# Side-chain choices for a minibinder against a polyketide cyclase family protein

The target is a polyketide cyclase/dehydrase/lipid transport protein from Pseudonocardiaceae. The site is a largely nonpolar surface formed by strands, loops and part of a helix.

Target sequence: MPKVNATATVPASPAHTWAVASDLTRFDEWMTLHDGWRGELPTEIGRGTSLTSVVKVMGLRNRVSWLVESYTPPSALTIKGRGVGGVTVALTLSIRSAGGGAAVTIDAEVTGRPLFGPVGMAVGRAVRADVRRSVAALADLVR

Starting binder, 64 residues: DNFYQKIAKTAYKFAKKMLSGKDDEDDEDDGDDDADDDDGGVSEAVVRRTAAMYAKVLRMIFSQ

Structure prediction before any mutation:
């Protein structure tokens, strides 16, 4: 499965952009793949934090159990998840200074045996479209 | 649309794309375009059988 990514520049500071993008309670405002957290959210995020959410792709849902692999405020967050059907997901949110504001990048990698073949190609294309939309929505949100 | 309708619609759409042999040009899919499709000679029966296979895989990956 290919990796997908998207980047947008935003007129907000890196710190402000991070504060919005890393706030799990605000994911539904901009992260189009996100269809809600399940269970209680932790008060603190760090390496080893466990989270459960529902991911929505092509209007279809998969429940994902996430582990925070790295957490480097104010610049980077990587989470890795195991979904239904043998699907695994890696998401990285990265923020850096750019011009008078910030550049936000989201990387996604989706793998698993059911994803070998035409269905996997379609899922990958849909995930890329959602990643692009999400980054654009975050840019609009922080304006 | 309910879960099974979404699965069937998605599977059919992918089957038509794969059997037509045409690459999509990163077109954003809003899913509601009712444009007439020129299927390039692929029979509807073949499309439906292929879609049934894809629907099974999609049901393995997704849930309501």
């Amino acid at each position: 499965m290919p990796k997908v990514n998207a980047t947008a520049t935003v007129p907000a500071s890196p710190a402000h952009t991070w504060a919005v993008a890393s706030d799990l309670t605000r994911f539904d405002e901009w992260m189009t793949l996100h269809d809600g957290w399940r269970g209680e959210l932790p008060t603190e995020i760090g390496r080893g934090t466990s989270l459960t959410s529902v991911v929505k792709v092509m209007g279809l849902r998969n429940r994902v159990s996430w582990l925070v692999e790295s957490y480097t405020p104010p610049s980077a967050l990587t989470i890795k998840g195991r979904g239904v059907g043998g699907v695994t997901v890696a998401l990285t949110l990265s923020i850096r200074s750019a011009g008078g504001g910030a550049a936000v990048t989201i990387d996604a990698e989706v793998t698993g045996r059911p994803l070998f073949g035409p269905v996997g190609m379609a899922v990958g294309r849909a995930v890329r479209a959602d990643v692009r939309r999400s980054v654009a929505a975050l840019a609009d949100l922080v304006r | 649309d309910n879960f099974y309708q979404k699965i069937a619609k998605t599977a059919y759409k992918f089957a038509k794309k794969m059997l037509s042999g045409k690459d999509d040009e990163d077109d954003e899919d809003d899913g509601d375009d009712d444009a007439d499709d020129d299927d390039g000679g692929v029979s509807e029966a073949v499309v439906r059988r292929t879609a049934a296979m894809y629907a099974k895989v999609l049901r393995m990956i997704f849930s309501q």

Target residues Val57 to Asn62 make up one side of the site, and the loop and helix from Pro114 to Arg125 make up the other, with Val84, Gly85 and Val87 also taking part. The binder meets them with two helices and a short tail. Every structure and binding effect described here is computed, not measured. Each round makes one substitution in the current lead, the best design so far, beginning with the starting binder.

1. With valine in place of Leu58, predicted binding weakens relative to the current lead. Leu58, in the binder's second helix, rests against target Val119, and the variant has no reliable bound pose. The shorter valine may not reach far enough, and leucine stays.

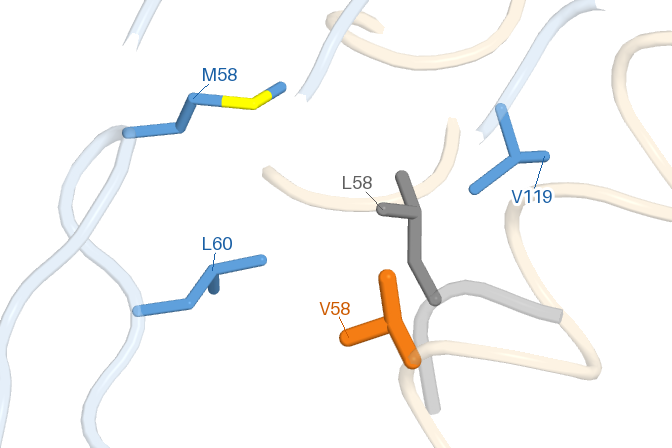
Valine in place of Leu58, with the old side chain gray, the new one orange, and target Met58, Leu60 and Val119 blue. These views use one predicted model apiece and draw its polar contacts as dashes; a bond that most other predictions lack is treated as absent in the text.

2. For lysine in place of Phe3, the predicted change in binding is a decrease. Phe3, early in the binder's first helix, has no steady target contact, and the variant cannot be placed with confidence. The contacts leave this loss unexplained.

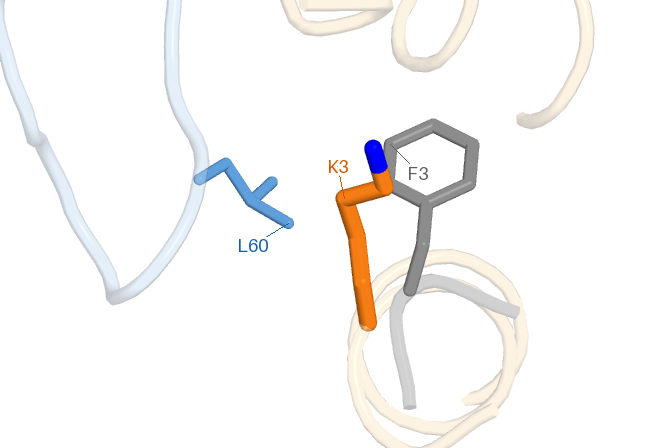
Lysine in place of Phe3, shown with target Leu60.

3. Tryptophan in place of Val57 yields a binder expected to grip less firmly than the current lead. This second-helix valine touches target Pro114 and Val119. A bulky double ring may fit poorly there, though the variant gives no dependable pose to check.

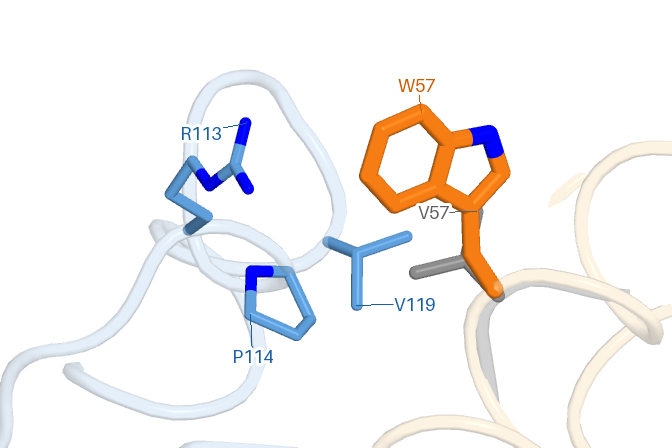
Tryptophan in place of binder Val57, with target Arg113, Pro114 and Val119.

4. With tryptophan in place of Phe14, modelled binding is weaker. From the binder's first helix, Phe14 lies against target Met58 and Ala122. The variant's placement is uncertain, so crowding by the larger ring is only a plausible reason.

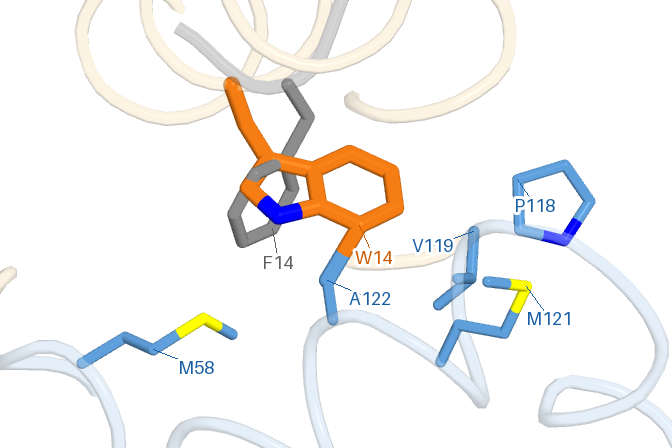
Tryptophan in place of Phe14, with target Met58, Pro118, Val119, Met121 and Ala122.

5. For alanine in place of Glu28, the computed change in binding is essentially none. The position lies in the long loop between the binder's helices, and neither side chain keeps in contact with the target. The starting binder remains the current lead.

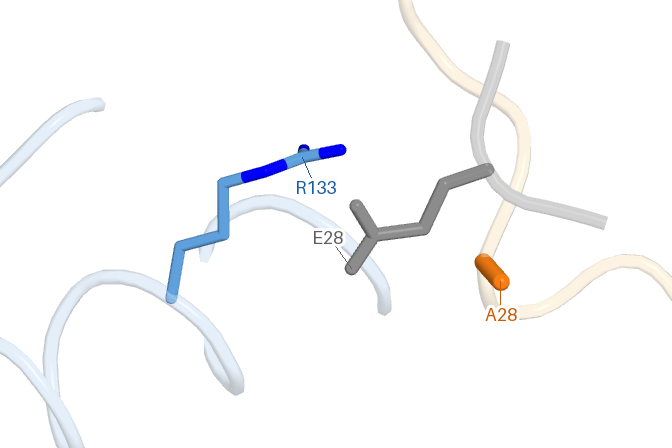
Alanine in place of Glu28, shown with target Arg133.

6. Phenylalanine in place of Val57 gives a binder predicted to hold the target less firmly. Valine's packing against target Pro114 and Val119 gives way to an uncertain pose. Together with the tryptophan result, this suggests that large aromatic rings do not suit the spot.

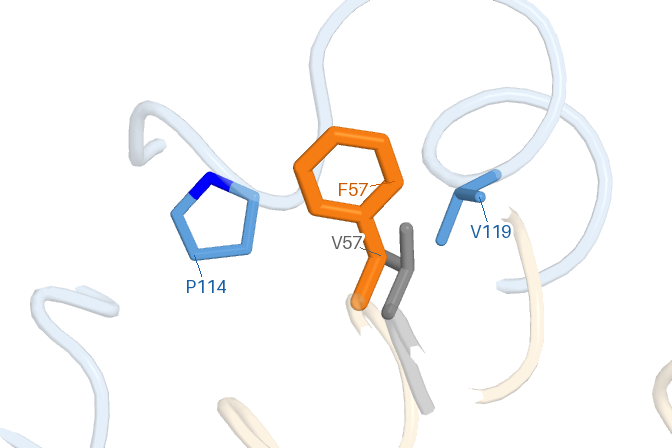
Phenylalanine in place of binder Val57, with target Pro114 and Val119.

7. With phenylalanine in place of Tyr54, predicted binding is about unchanged. Either ring reaches from the second helix to target Pro118 and Val119, so the hydroxyl appears to add little. Binder Phe14 loses touch with target Met58 at no evident cost, and tyrosine stays.

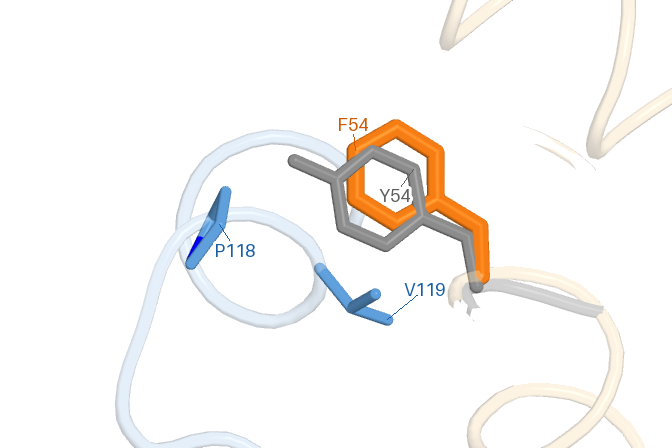
Phenylalanine in place of Tyr54, with target Pro118 and Val119.

8. For serine in place of Glu28, the prediction shows no real change in binding. Neither loop residue engages the target steadily. Elsewhere, binder Phe14 trades target Met58 for Pro118, and the substitution is not kept.

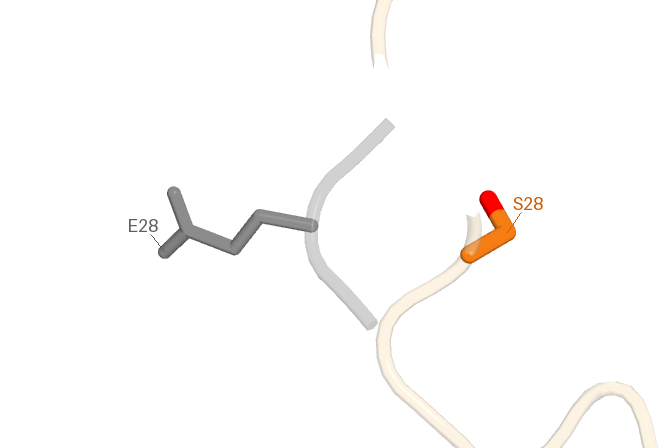
Serine in place of Glu28, with the old binder laid onto the new pose and no target residue near enough to draw.

9. Asparagine in place of Ser63 yields a binder with a looser predicted grip. Ser63, in the binder's tail, shares a backbone-to-backbone hydrogen bond with target Arg61, while the variant has no trustworthy pose. Asparagine has the same backbone groups, so that contact alone does not explain the decline.

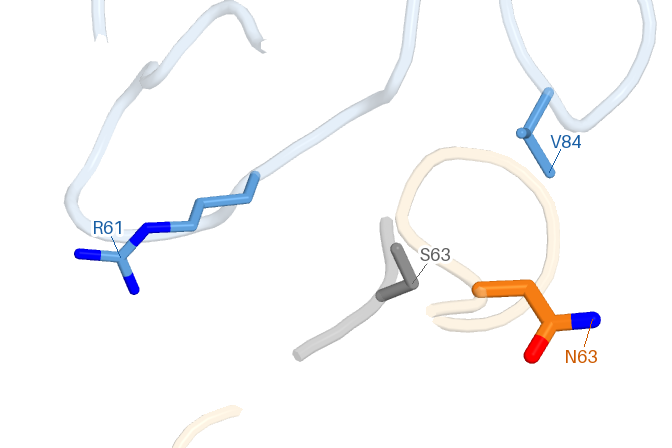
Asparagine in place of Ser63, with target Arg61 and Val84.

10. With glutamine in place of Val57, predicted binding improves greatly, and the variant becomes the current lead. Valine only packs against target Pro114 and Val119. Glutamine hydrogen-bonds to the backbone of target Pro114 and Phe116 while lying against Phe116 and Val119. Its slim, flexible side chain ends in an amide, which probably satisfies polar backbone groups that a hydrocarbon cannot. Elsewhere, binder Phe14, Ile61 and Ser63 gain contact with target Val119, Leu115 and Val84 respectively, and binder Tyr54 loses target Pro118.

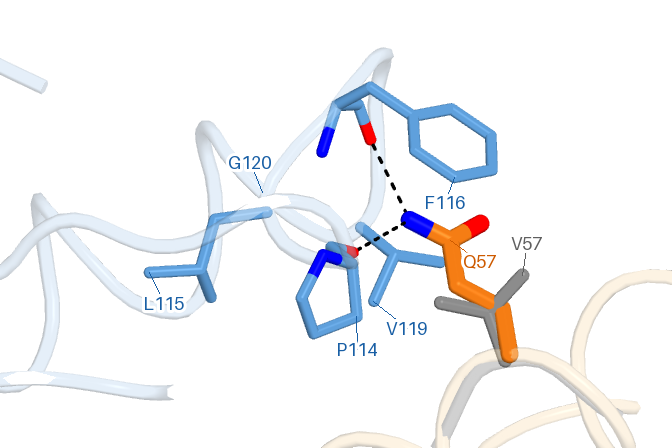
Glutamine in place of binder Val57, with target Pro114, Leu115, Phe116, Val119 and Gly120.

11. For leucine in place of Asp23, the modelled change in binding is negligible. Charged or greasy, this binder loop position makes no lasting contact with the target, and aspartate stays.

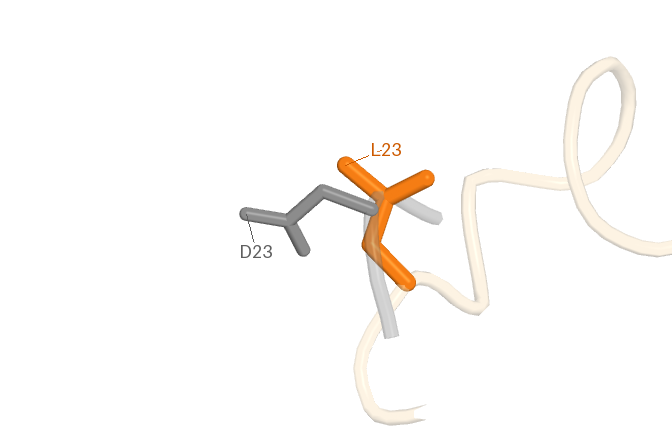
Leucine in place of Asp23, with no target residue near enough to draw.

12. Serine in place of Gln57 yields a binder expected to grip far less firmly than the current lead. Serine still touches target Val119, but loses both backbone hydrogen bonds and the packing against target Phe116. Binder Tyr54 regains target Pro118, which does not make up the difference. Polarity alone seems insufficient without the length to reach the target's loop.

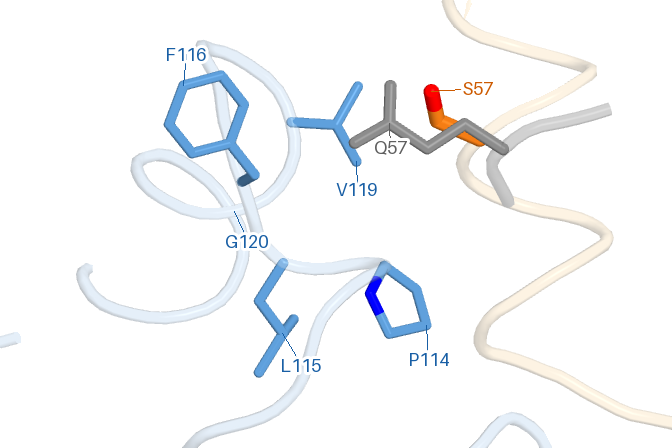
Serine in place of Gln57, with target Pro114, Leu115, Phe116, Val119 and Gly120.

13. With phenylalanine in place of Thr10, computed binding improves. In the current lead, this first-helix threonine only grazes target Leu60, whereas phenylalanine settles against target Met58. Aromatic rings pair well with methionine's flexible, sulfur-containing side chain, which may account for the gain. Phe10 is carried forward alongside Gln57.

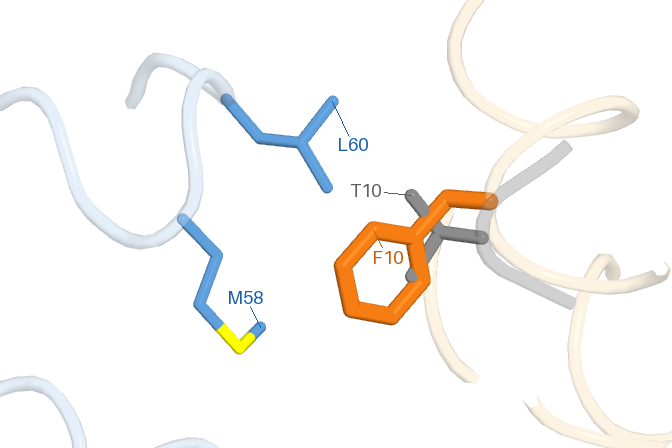
Phenylalanine in place of Thr10, with target Met58 and Leu60.

14. For tyrosine in place of Leu58, the predicted change in binding is a large decrease. Both residues touch target Val119, and binder Lys6 even gains contact with target Leu60, so the contacts do not account for the drop. Since the smaller valine also does worse, the position may need leucine's particular size and shape.

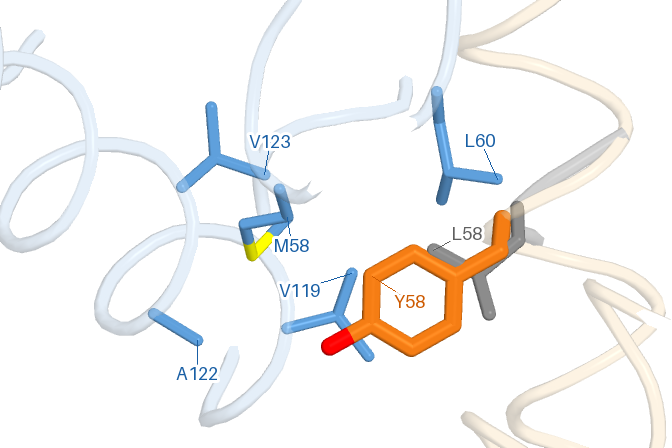
Tyrosine in place of Leu58, with target Met58, Leu60, Val119, Ala122 and Val123.

15. Aspartate in place of Phe62 leaves a binder predicted to hold on far less firmly. From the tail, Phe62 spans both sides of the site, touching target Val57, Met58, Leu60, Arg61 and Val123. The variant finds no convincing pose. A small, charged side chain probably forfeits that packing and is costly to bury among mostly nonpolar neighbours.

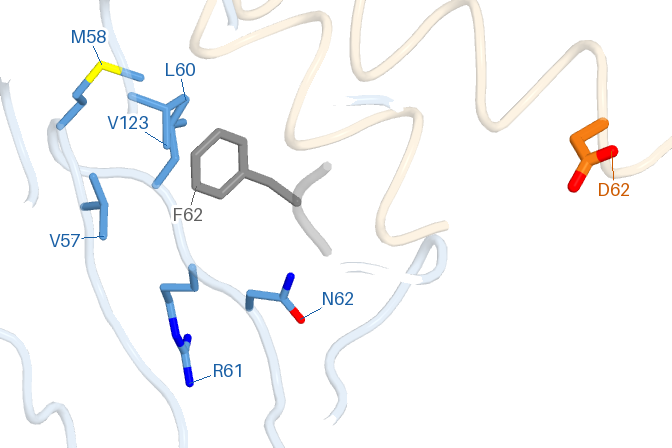
Aspartate in place of Phe62, laid onto the earlier design's pose, with target Val57, Met58, Leu60, Arg61, Asn62 and Val123.

16. With isoleucine in place of Phe14, predicted binding is stronger. Both side chains meet target Pro118, Val119 and Ala122, so the contact changes lie elsewhere. Binder Phe3 and Lys6 now touch target Leu60, and Lys6 hydrogen-bonds to the backbone of target Gly59. Meanwhile, binder Phe62 loses target Met58, and binder Ser63 loses target Val84. The more compact isoleucine may let the first helix sit better, which would fit the loss with tryptophan. Ile14 joins the current lead.

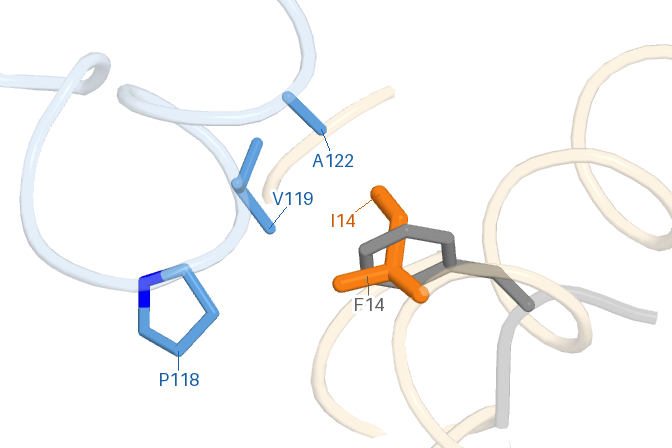
Isoleucine in place of Phe14, with target Pro118, Val119 and Ala122.

17. For threonine in place of Ile61, the computed change in binding is a decrease. At the end of the second helix, threonine keeps the backbone hydrogen bond to target Asn62 and the contact with target Leu115, but loses target Pro114. Although binder Ser63 regains target Val84, the smaller, more polar threonine likely covers this nonpolar patch less well. Isoleucine stays.

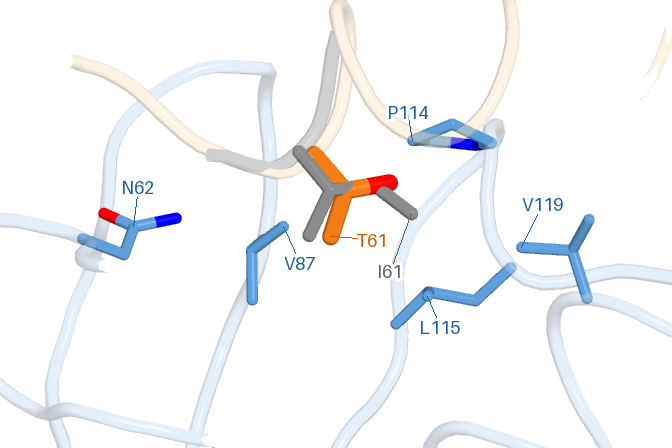
Threonine in place of Ile61, with target Asn62, Val87, Pro114, Leu115 and Val119.

The best design overall is the one from round 16, with phenylalanine in place of Thr10, isoleucine in place of Phe14 and glutamine in place of Val57. It is predicted to bind far better than the starting binder, and its interface is modelled with confidence.

Final sequence: DNFYQKIAKFAYKIAKKMLSGKDDEDDEDDGDDDADDDDGGVSEAVVRRTAAMYAKQLRMIFSQ

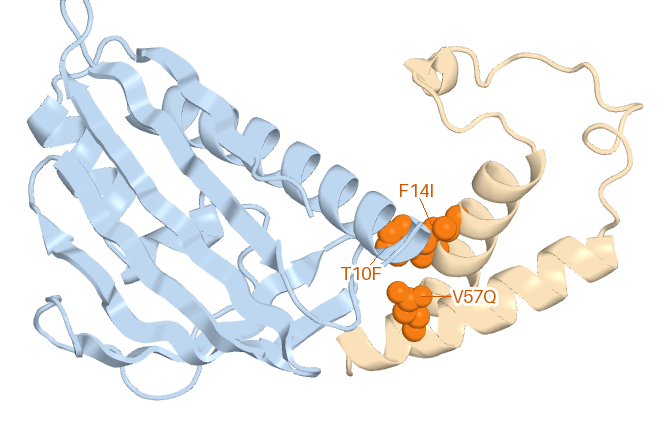
The whole final complex, with the target pale blue, the binder pale orange and the side chains that differ from the start as orange spheres.

Against this target, the predictions favor well-fitted nonpolar packing around one polar side chain that reaches the backbone of target Pro114 and Phe116. Glutamine does that job at binder position 57, where valine, serine and large aromatics all fare worse. On the binder's first helix, they favor an aromatic ring at position 10 against target Met58, and a compact, branched hydrophobic residue at position 14 against the target's helix.

Along the second helix and tail, the predictions favor leucine at 58, isoleucine at 61, phenylalanine at 62 and serine at 63, with tyrosine or phenylalanine about equal at 54. They argue most strongly against aspartate at 62, tyrosine at 58 and shortening Gln57 to serine. They also disfavor extra bulk at 14, a smaller side chain at 58 or 61, lysine at 3 and asparagine at 63. The substitutions tried at binder loop positions 23 and 28 make little predicted difference, so effort is better spent on the side chains that face the target.